Biochemist: The target is a cupin domain-containing protein from Pseudomonadota, possibly just one domain of it: MSEPASTGSTSAPSAAASRTPGAKRAGPGEHLFELATVNHMLGGPDYSSANGSCVEGDRMIVALMRMPVGTGAEPHSHPNEQWIYLLEGACRATIAGKQLEAKAGSLLYIPADAVHAIKVTSDHDVVFFTVKDASHNLFGIKA

The starting binder is a nanobody of 113 residues: QVQLQESGGGLVQAGGSLRLSCAASGNTDILVQMGWYRQAPGKEREFVAAISIGGRTAYADSVKGRFTISRDNAKNTVYLQMNSLKPEDTAVYYCASANFEYWGQGTQVTVSS

The two are predicted to dock like this:
Amino acid sequence: MSEPASTGSTSAPSAAASRTPGAKRAGPGEHLFELATVNHMLGGPDYSSANGSCVEGDRMIVALMRMPVGTGAEPHSHPNEQWIYLLEGACRATIAGKQLEAKAGSLLYIPADAVHAIKVTSDHDVVFFTVKDASHNLFGIKA
Amino acid sequence: QVQLQESGGGLVQAGGSLRLSCAASGNTDILVQMGWYRQAPGKEREFVAAISIGGRTAYADSVKGRFTISRDNAKNTVYLQMNSLKPEDTAVYYCASANFEYWGQGTQVTVSS
């Protein structure tokens, strides 16, 4: 006697929910966001000091984040492809085993599933804007 | 639905301490990240501290080293320990979900010189 297969969708969220807990879902008619009024959340609560505001559309997740001096993000990965543009500060990034130095004006590219880590190296906080595709929520998986 | 209720505010002299509590009730499984915010008269609401369900925290620069956010997941309660209070900390303090969907009613903290 074989057990019936469980084929139902167990991850179908309601239309009102974002994929990322805490993120603002960009809804119909919403085209301008004042990020400080929208939310404030840890961007990787299991591995990172990054905190700030996050908005999700249908295909992209964006966030403006601050990473305090002396801190960073521990090695982690996620299915999302990710871009990180540094607005302020400097950091050392390890991406897929390669160590890179980034500063204000640098753009980091993180391929899907690549293990990466970040350490703030400037004497002040890193501020960065980041974009991920929405194949997964904002949060990664600690390595 | 979620209800958030703050307590622990009051009048305290500069240099003193207060501990705020935020009790959550209702459908609390959506409260993965919680935070404290404050609003002084004539100013915009500002971020104070945040905590995830796993205990990782973040702080505004103005309170780092003086304030400690913590949570007791069994009691669905988030705390803010405020030490070395300054007159500039005078505000109504609110707890909220990270998406700003649920807010408490606020508790007044007044720091006298």

How does it sit?

Structural biologist: Mostly against target loops, though every structure and effect here is computed, not measured. Numbering runs sequentially along each chain, not by an antibody scheme. The binder's framework residues Tyr37 and Phe47 rest on target His40. CDR1 reaches target Pro21, Met41 and Leu42, CDR2 covers Leu42, Pro45 to Tyr47 and Asn51, and CDR3 meets Gly22 and Thr37 to Met41.

Biochemist: Does F100L, in CDR3, leave the binder's affinity intact?

Structural biologist: No, predicted affinity drops. Phe100 lies across target Thr37, Val38, Asn39 and His40, where a helix runs into a loop. With leucine, no reliable binding arrangement emerges, perhaps because it cannot cover that stretch as a flat ring does.

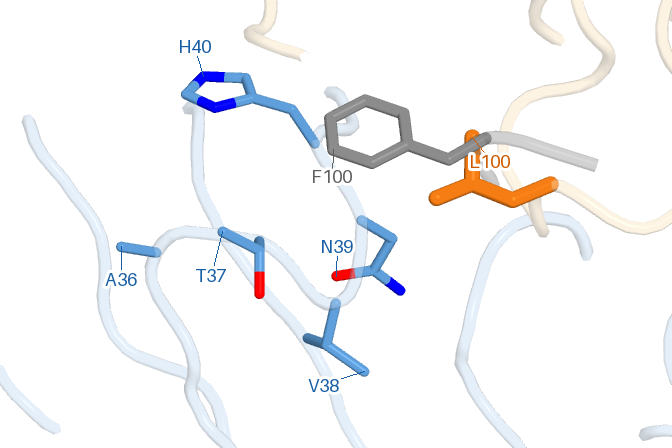
F100L beside target Ala36 to His40, with the old side chain gray, the new one orange and target residues blue. The close-ups each come from a single predicted structure, whose polar contacts are dashed; the discussion ignores those that don't recur across predictions.

Biochemist: Should A58T, in CDR2, count as a gain-of-binding variant?

Structural biologist: No, it is predicted to lose a great deal of binding. Ala58 sits against Asn51, on a target strand, and the threonine variant has no convincing placement. A branched side chain may be too bulky there.

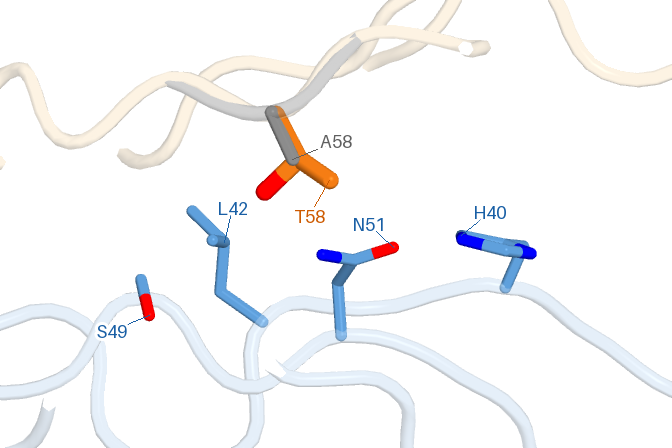
A58T laid onto the parent's pose, near target His40, Leu42, Ser49 and Asn51.

Biochemist: True or false: N99L/F100S would outperform the parent sequence.

Structural biologist: False, it is expected to underperform. In the parent, Asn99 touches target Gly22 and Phe100 covers Thr37 to His40. The variant's position is uncertain. Serine offers little packing surface, but I can't separate its effect from the leucine's.

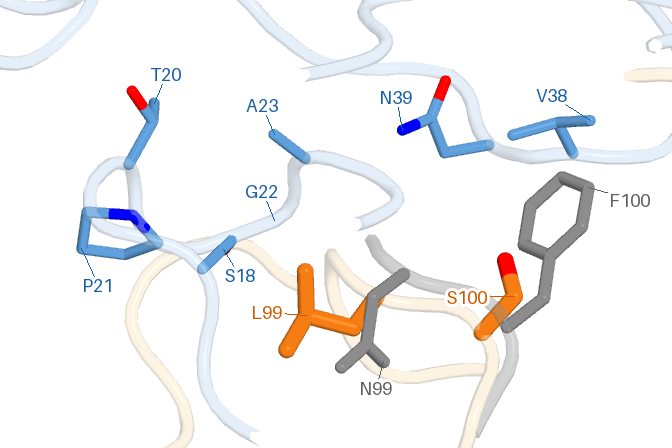
N99L/F100S laid onto the parent's pose, near target Pro21, Gly22, Val38 and Asn39.

Biochemist: Is F100W expected to increase affinity?

Structural biologist: No, a decrease is expected. Tryptophan keeps an aromatic ring, yet gives no dependable fit in place of phenylalanine's contacts with target Thr37 to His40. That suggests size and shape matter as well as aromaticity.

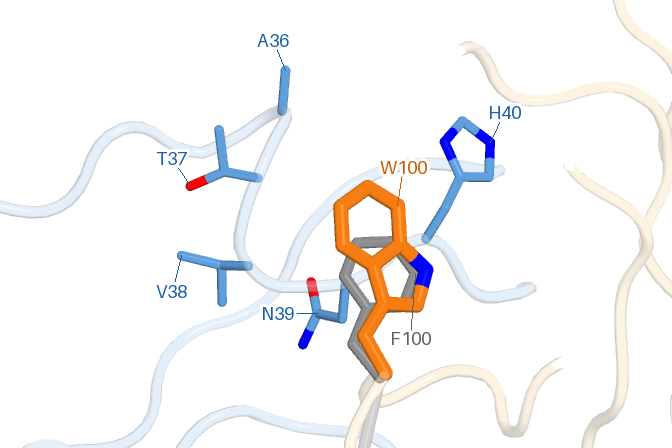
F100W laid onto the parent's pose, beside target Ala36 to His40.

Biochemist: How does F100R compare with the parent sequence?

Structural biologist: It probably binds far less well. A flexible, charged side chain replaces the ring on target Thr37 to His40, and no clear docking results. That stretch has no acidic residue to offset the cost of burying arginine, which may contribute.

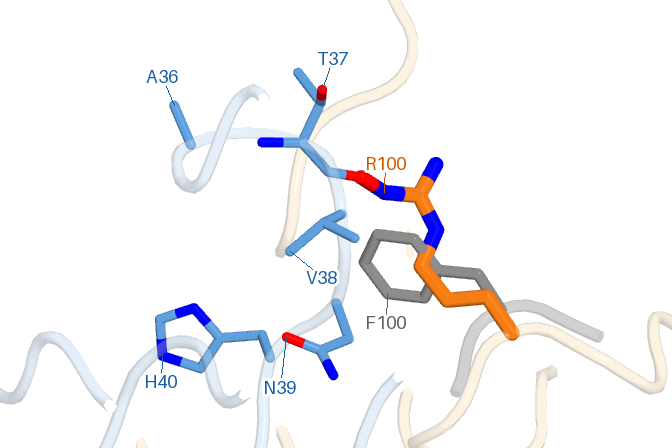
F100R beside target Ala36 to His40.

Biochemist: Does affinity survive Q33W/A98H?

Structural biologist: No, predicted affinity falls steeply. Gln33, in CDR1, lies against target Met41 and Leu42 and hydrogen-bonds to the Leu42 backbone. Ala98, in CDR3, touches Met41 and makes a backbone-to-backbone hydrogen bond with His40. The variant cannot be placed reliably. Two new rings might crowd that loop, or glutamine's hydrogen bond might be missed; either mutation could be responsible.

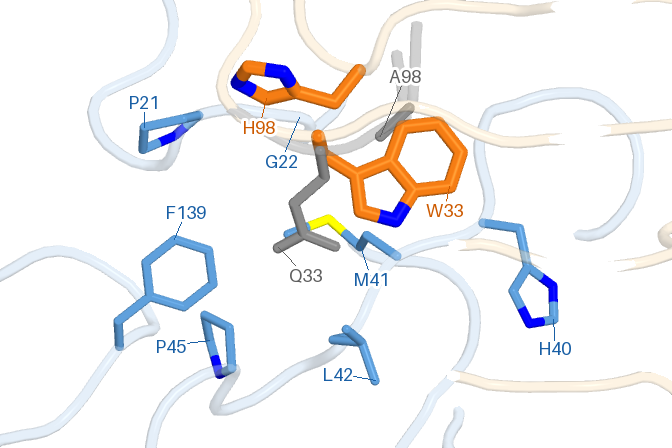
Q33W/A98H laid onto the parent's pose, near target Pro21, His40, Met41 and Leu42.

Biochemist: Would you call A50V, in CDR2, a gain-of-binding variant?

Structural biologist: Yes, the predicted gain is large. Ala50 makes no consistent contact, whereas valine reaches target Leu42. Its extra methyl groups plausibly fill a gap beside that hydrophobic side chain. A50V joins the parent sequence.

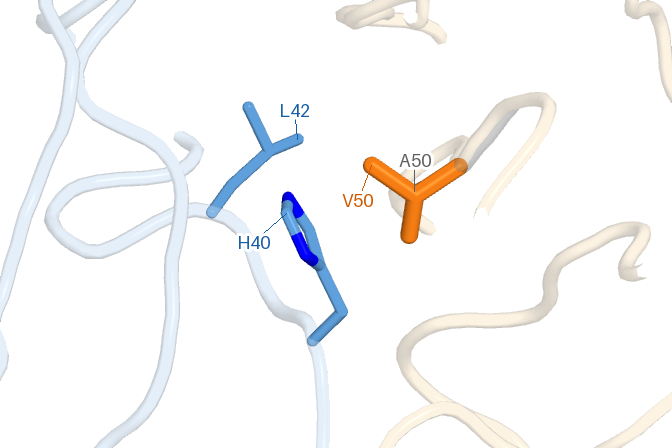
A50V near target His40 and Leu42.

Biochemist: True or false: S52M, also in CDR2, would beat this new parent.

Structural biologist: False, it is predicted to fall far behind. Ser52 only grazes target Leu42 and Pro45, and with methionine the complex has no trustworthy arrangement. Light contact need not mean spare room, and the longer side chain may not fit.

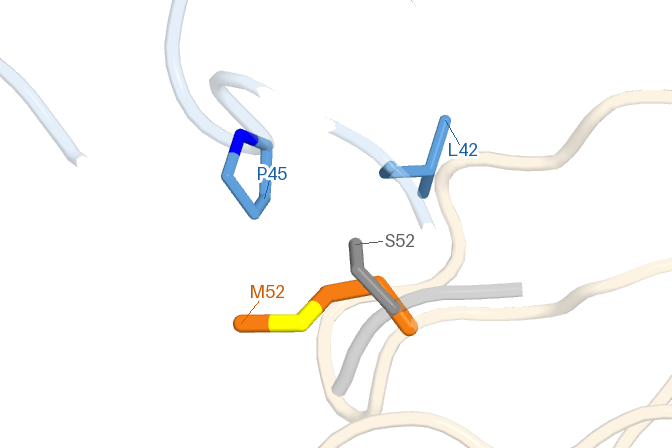
S52M near target Leu42 and Pro45.

Biochemist: Should we expect higher affinity from A58T/F100T?

Structural biologist: No, expect a large decrease. In this parent, Ala58 meets target Asn51 and Phe100 covers Thr37 to Asn39; the variant finds no settled position. A58T already fares badly alone in the starting design, so this says little about Thr100 itself.

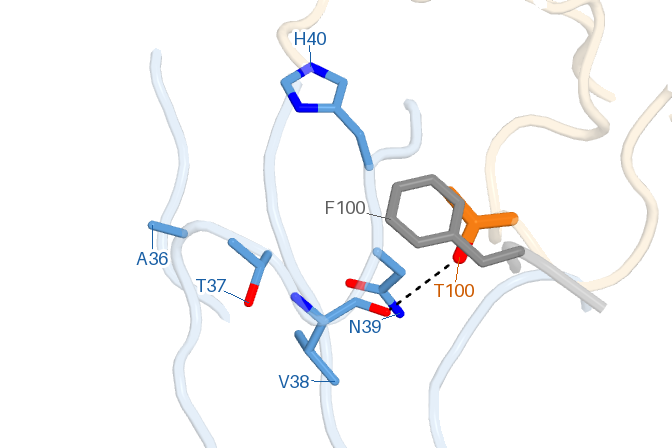
F100T beside target Ala36 to His40.

Biochemist: Evaluate T57H, in CDR2, against the parent sequence.

Structural biologist: It probably outperforms the parent. Threonine and histidine both just brush target Leu42, so the contacts don't explain the improvement. T57H is carried forward alongside A50V.

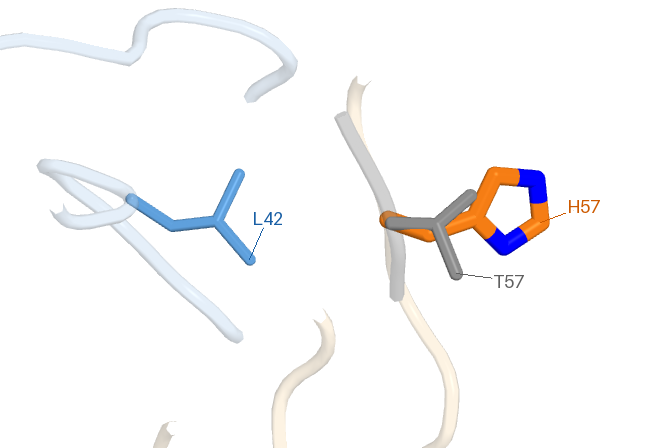
T57H near target Leu42.

Biochemist: Does V32I, in CDR1, leave affinity intact?

Structural biologist: Yes, predicted affinity is about the same. Val32 touches target Pro21 in the starting design but has no lasting contact in the current parent, and neither does isoleucine. The extra carbon apparently has nothing to engage. Valine stays.

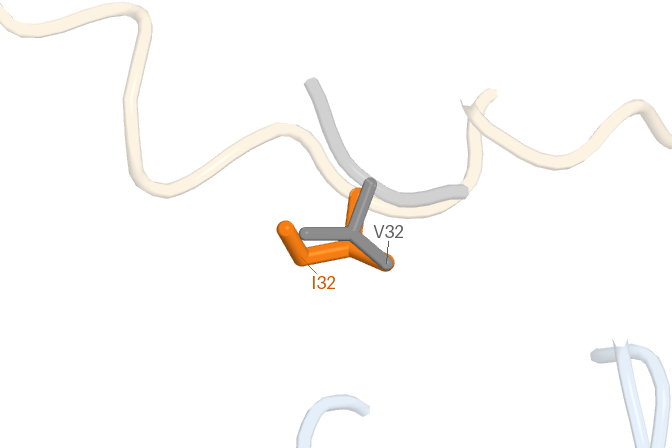
V32I, with no target residue close enough to be drawn.

Biochemist: Is R56K/F100L a gain-of-binding variant?

Structural biologist: No, it loses heavily in predicted binding. Arg56, in CDR2, lies against target Leu42, Pro45, Tyr47 and Ser48, hydrogen-bonds to the backbone of Pro45 and Asp46, and forms a salt bridge with Glu74. Lysine keeps only Tyr47 and the salt bridge, while Leu100 holds only Asn39 from the Thr37 to His40 stretch.

The binder also shifts. Its Ser52 gains packing and a backbone hydrogen bond at target Pro45, but Gln33 and Ala98 leave Met41, and Ala98 loses its bond to His40. Keeping the charge doesn't preserve the interface here, though F100L is unfavorable alone, so lysine's share is unclear.

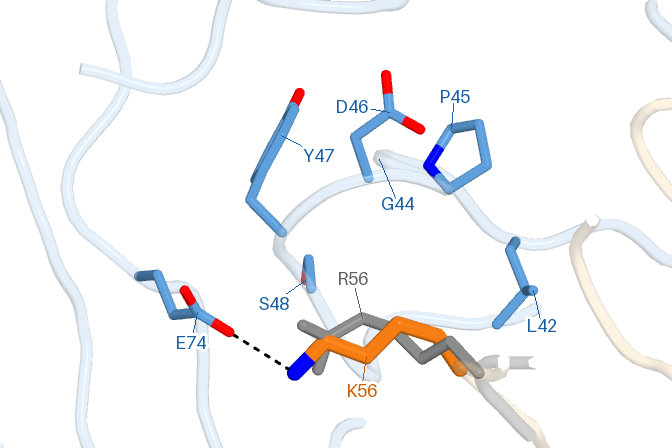
R56K near target Leu42, Pro45 to Ser48 and Glu74.

Biochemist: True or false: V50S would outperform the parent sequence.

Structural biologist: False, it should bind much more weakly, by prediction. Small, polar serine replaces the valine resting on target Leu42, and the binder's placement becomes doubtful. Together with the alanine comparison, this suggests position 50 needs enough nonpolar bulk to reach that leucine.

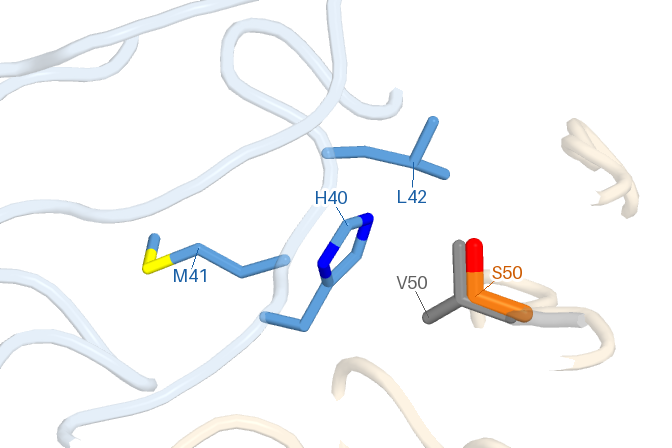
V50S near target His40, Met41 and Leu42.

Biochemist: Is H57W/F100L expected to raise affinity?

Structural biologist: No, a large decrease is expected. Trp57 only skims target Leu42, as histidine does. Leu100 again keeps Asn39 but gives up Thr37, Val38 and His40, and the binder's Arg56 loses Ser48. The lost coverage fits the result of F100L alone, although tryptophan may contribute too.

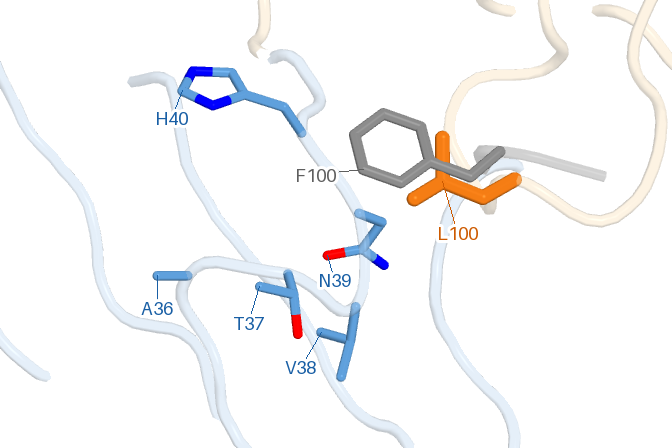
F100L beside target Ala36 to His40.

Biochemist: How does R56I/A98F fare against the parent sequence?

Structural biologist: It probably does better. Ile56 packs against target Leu42, Pro45 and Asp46. It gives up arginine's hydrogen bonds, its Tyr47 and Ser48 contacts and the Glu74 salt bridge, but also removes a positive charge near target Lys142. Phe98 keeps the Met41 contact and the backbone bond to His40, and extends to Pro21 and Gly22.

Elsewhere in the binder, Ser52 now packs on target Pro45 and hydrogen-bonds to its backbone, while Tyr37 loses a hydrogen bond to the His40 backbone. Added nonpolar packing may outweigh the polar losses, but neither mutation can be credited alone. Both are kept.

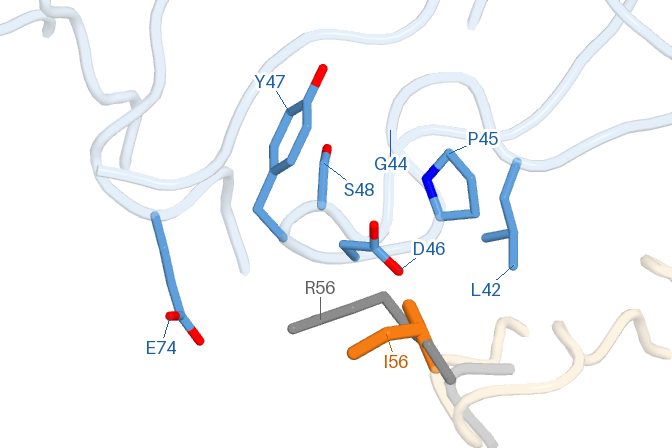
R56I near target Leu42, Pro45 to Ser48 and Glu74.

Biochemist: Which design comes out best overall?

Structural biologist: The one carrying A50V/R56I/T57H/A98F. Its interface is modelled with confidence, and it is predicted to bind far better than the starting design.

Its sequence is: QVQLQESGGGLVQAGGSLRLSCAASGNTDILVQMGWYRQAPGKEREFVAVISIGGIHAYADSVKGRFTISRDNAKNTVYLQMNSLKPEDTAVYYCASFNFEYWGQGTQVTVSS

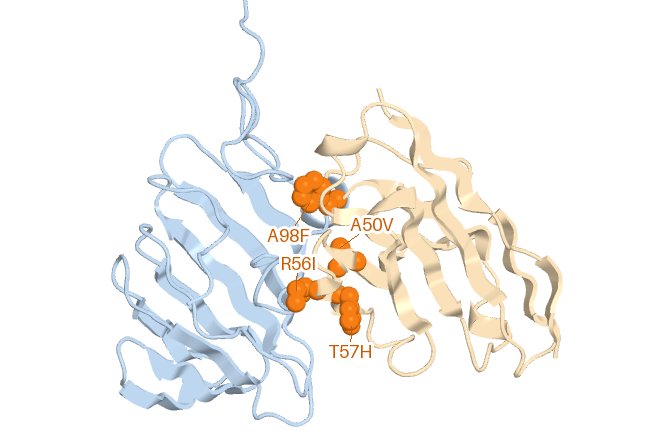
The whole final complex, with the target pale blue, the binder pale orange and side chains that differ from the start as orange spheres.

Biochemist: So what does this target want from a binder?

Structural biologist: The predictions favor closely fitted, largely nonpolar packing along target Thr37 to Pro45, supported by hydrogen bonds to the target backbone. The clearest preferences are for binder Val50 against Leu42 and Phe100 across Thr37 to His40. Binder Gln33 bonds to the Leu42 backbone, while Tyr37 and Phe47 rest on His40, though none of these three is varied alone.

As a pair, Ile56 by target Pro45 and Phe98 by Pro21 and Met41 are favored, so the Glu74 salt bridge appears dispensable. Histidine is preferred to threonine at binder position 57, for unclear reasons. Small side chains seem best at 52 and 58, with serine bonding to the Pro45 backbone and alanine against Asn51.

The predictions argue against methionine at 52, threonine at 58, serine or alanine at 50, Trp33 combined with His98, and trading Phe100 for leucine, tryptophan or arginine.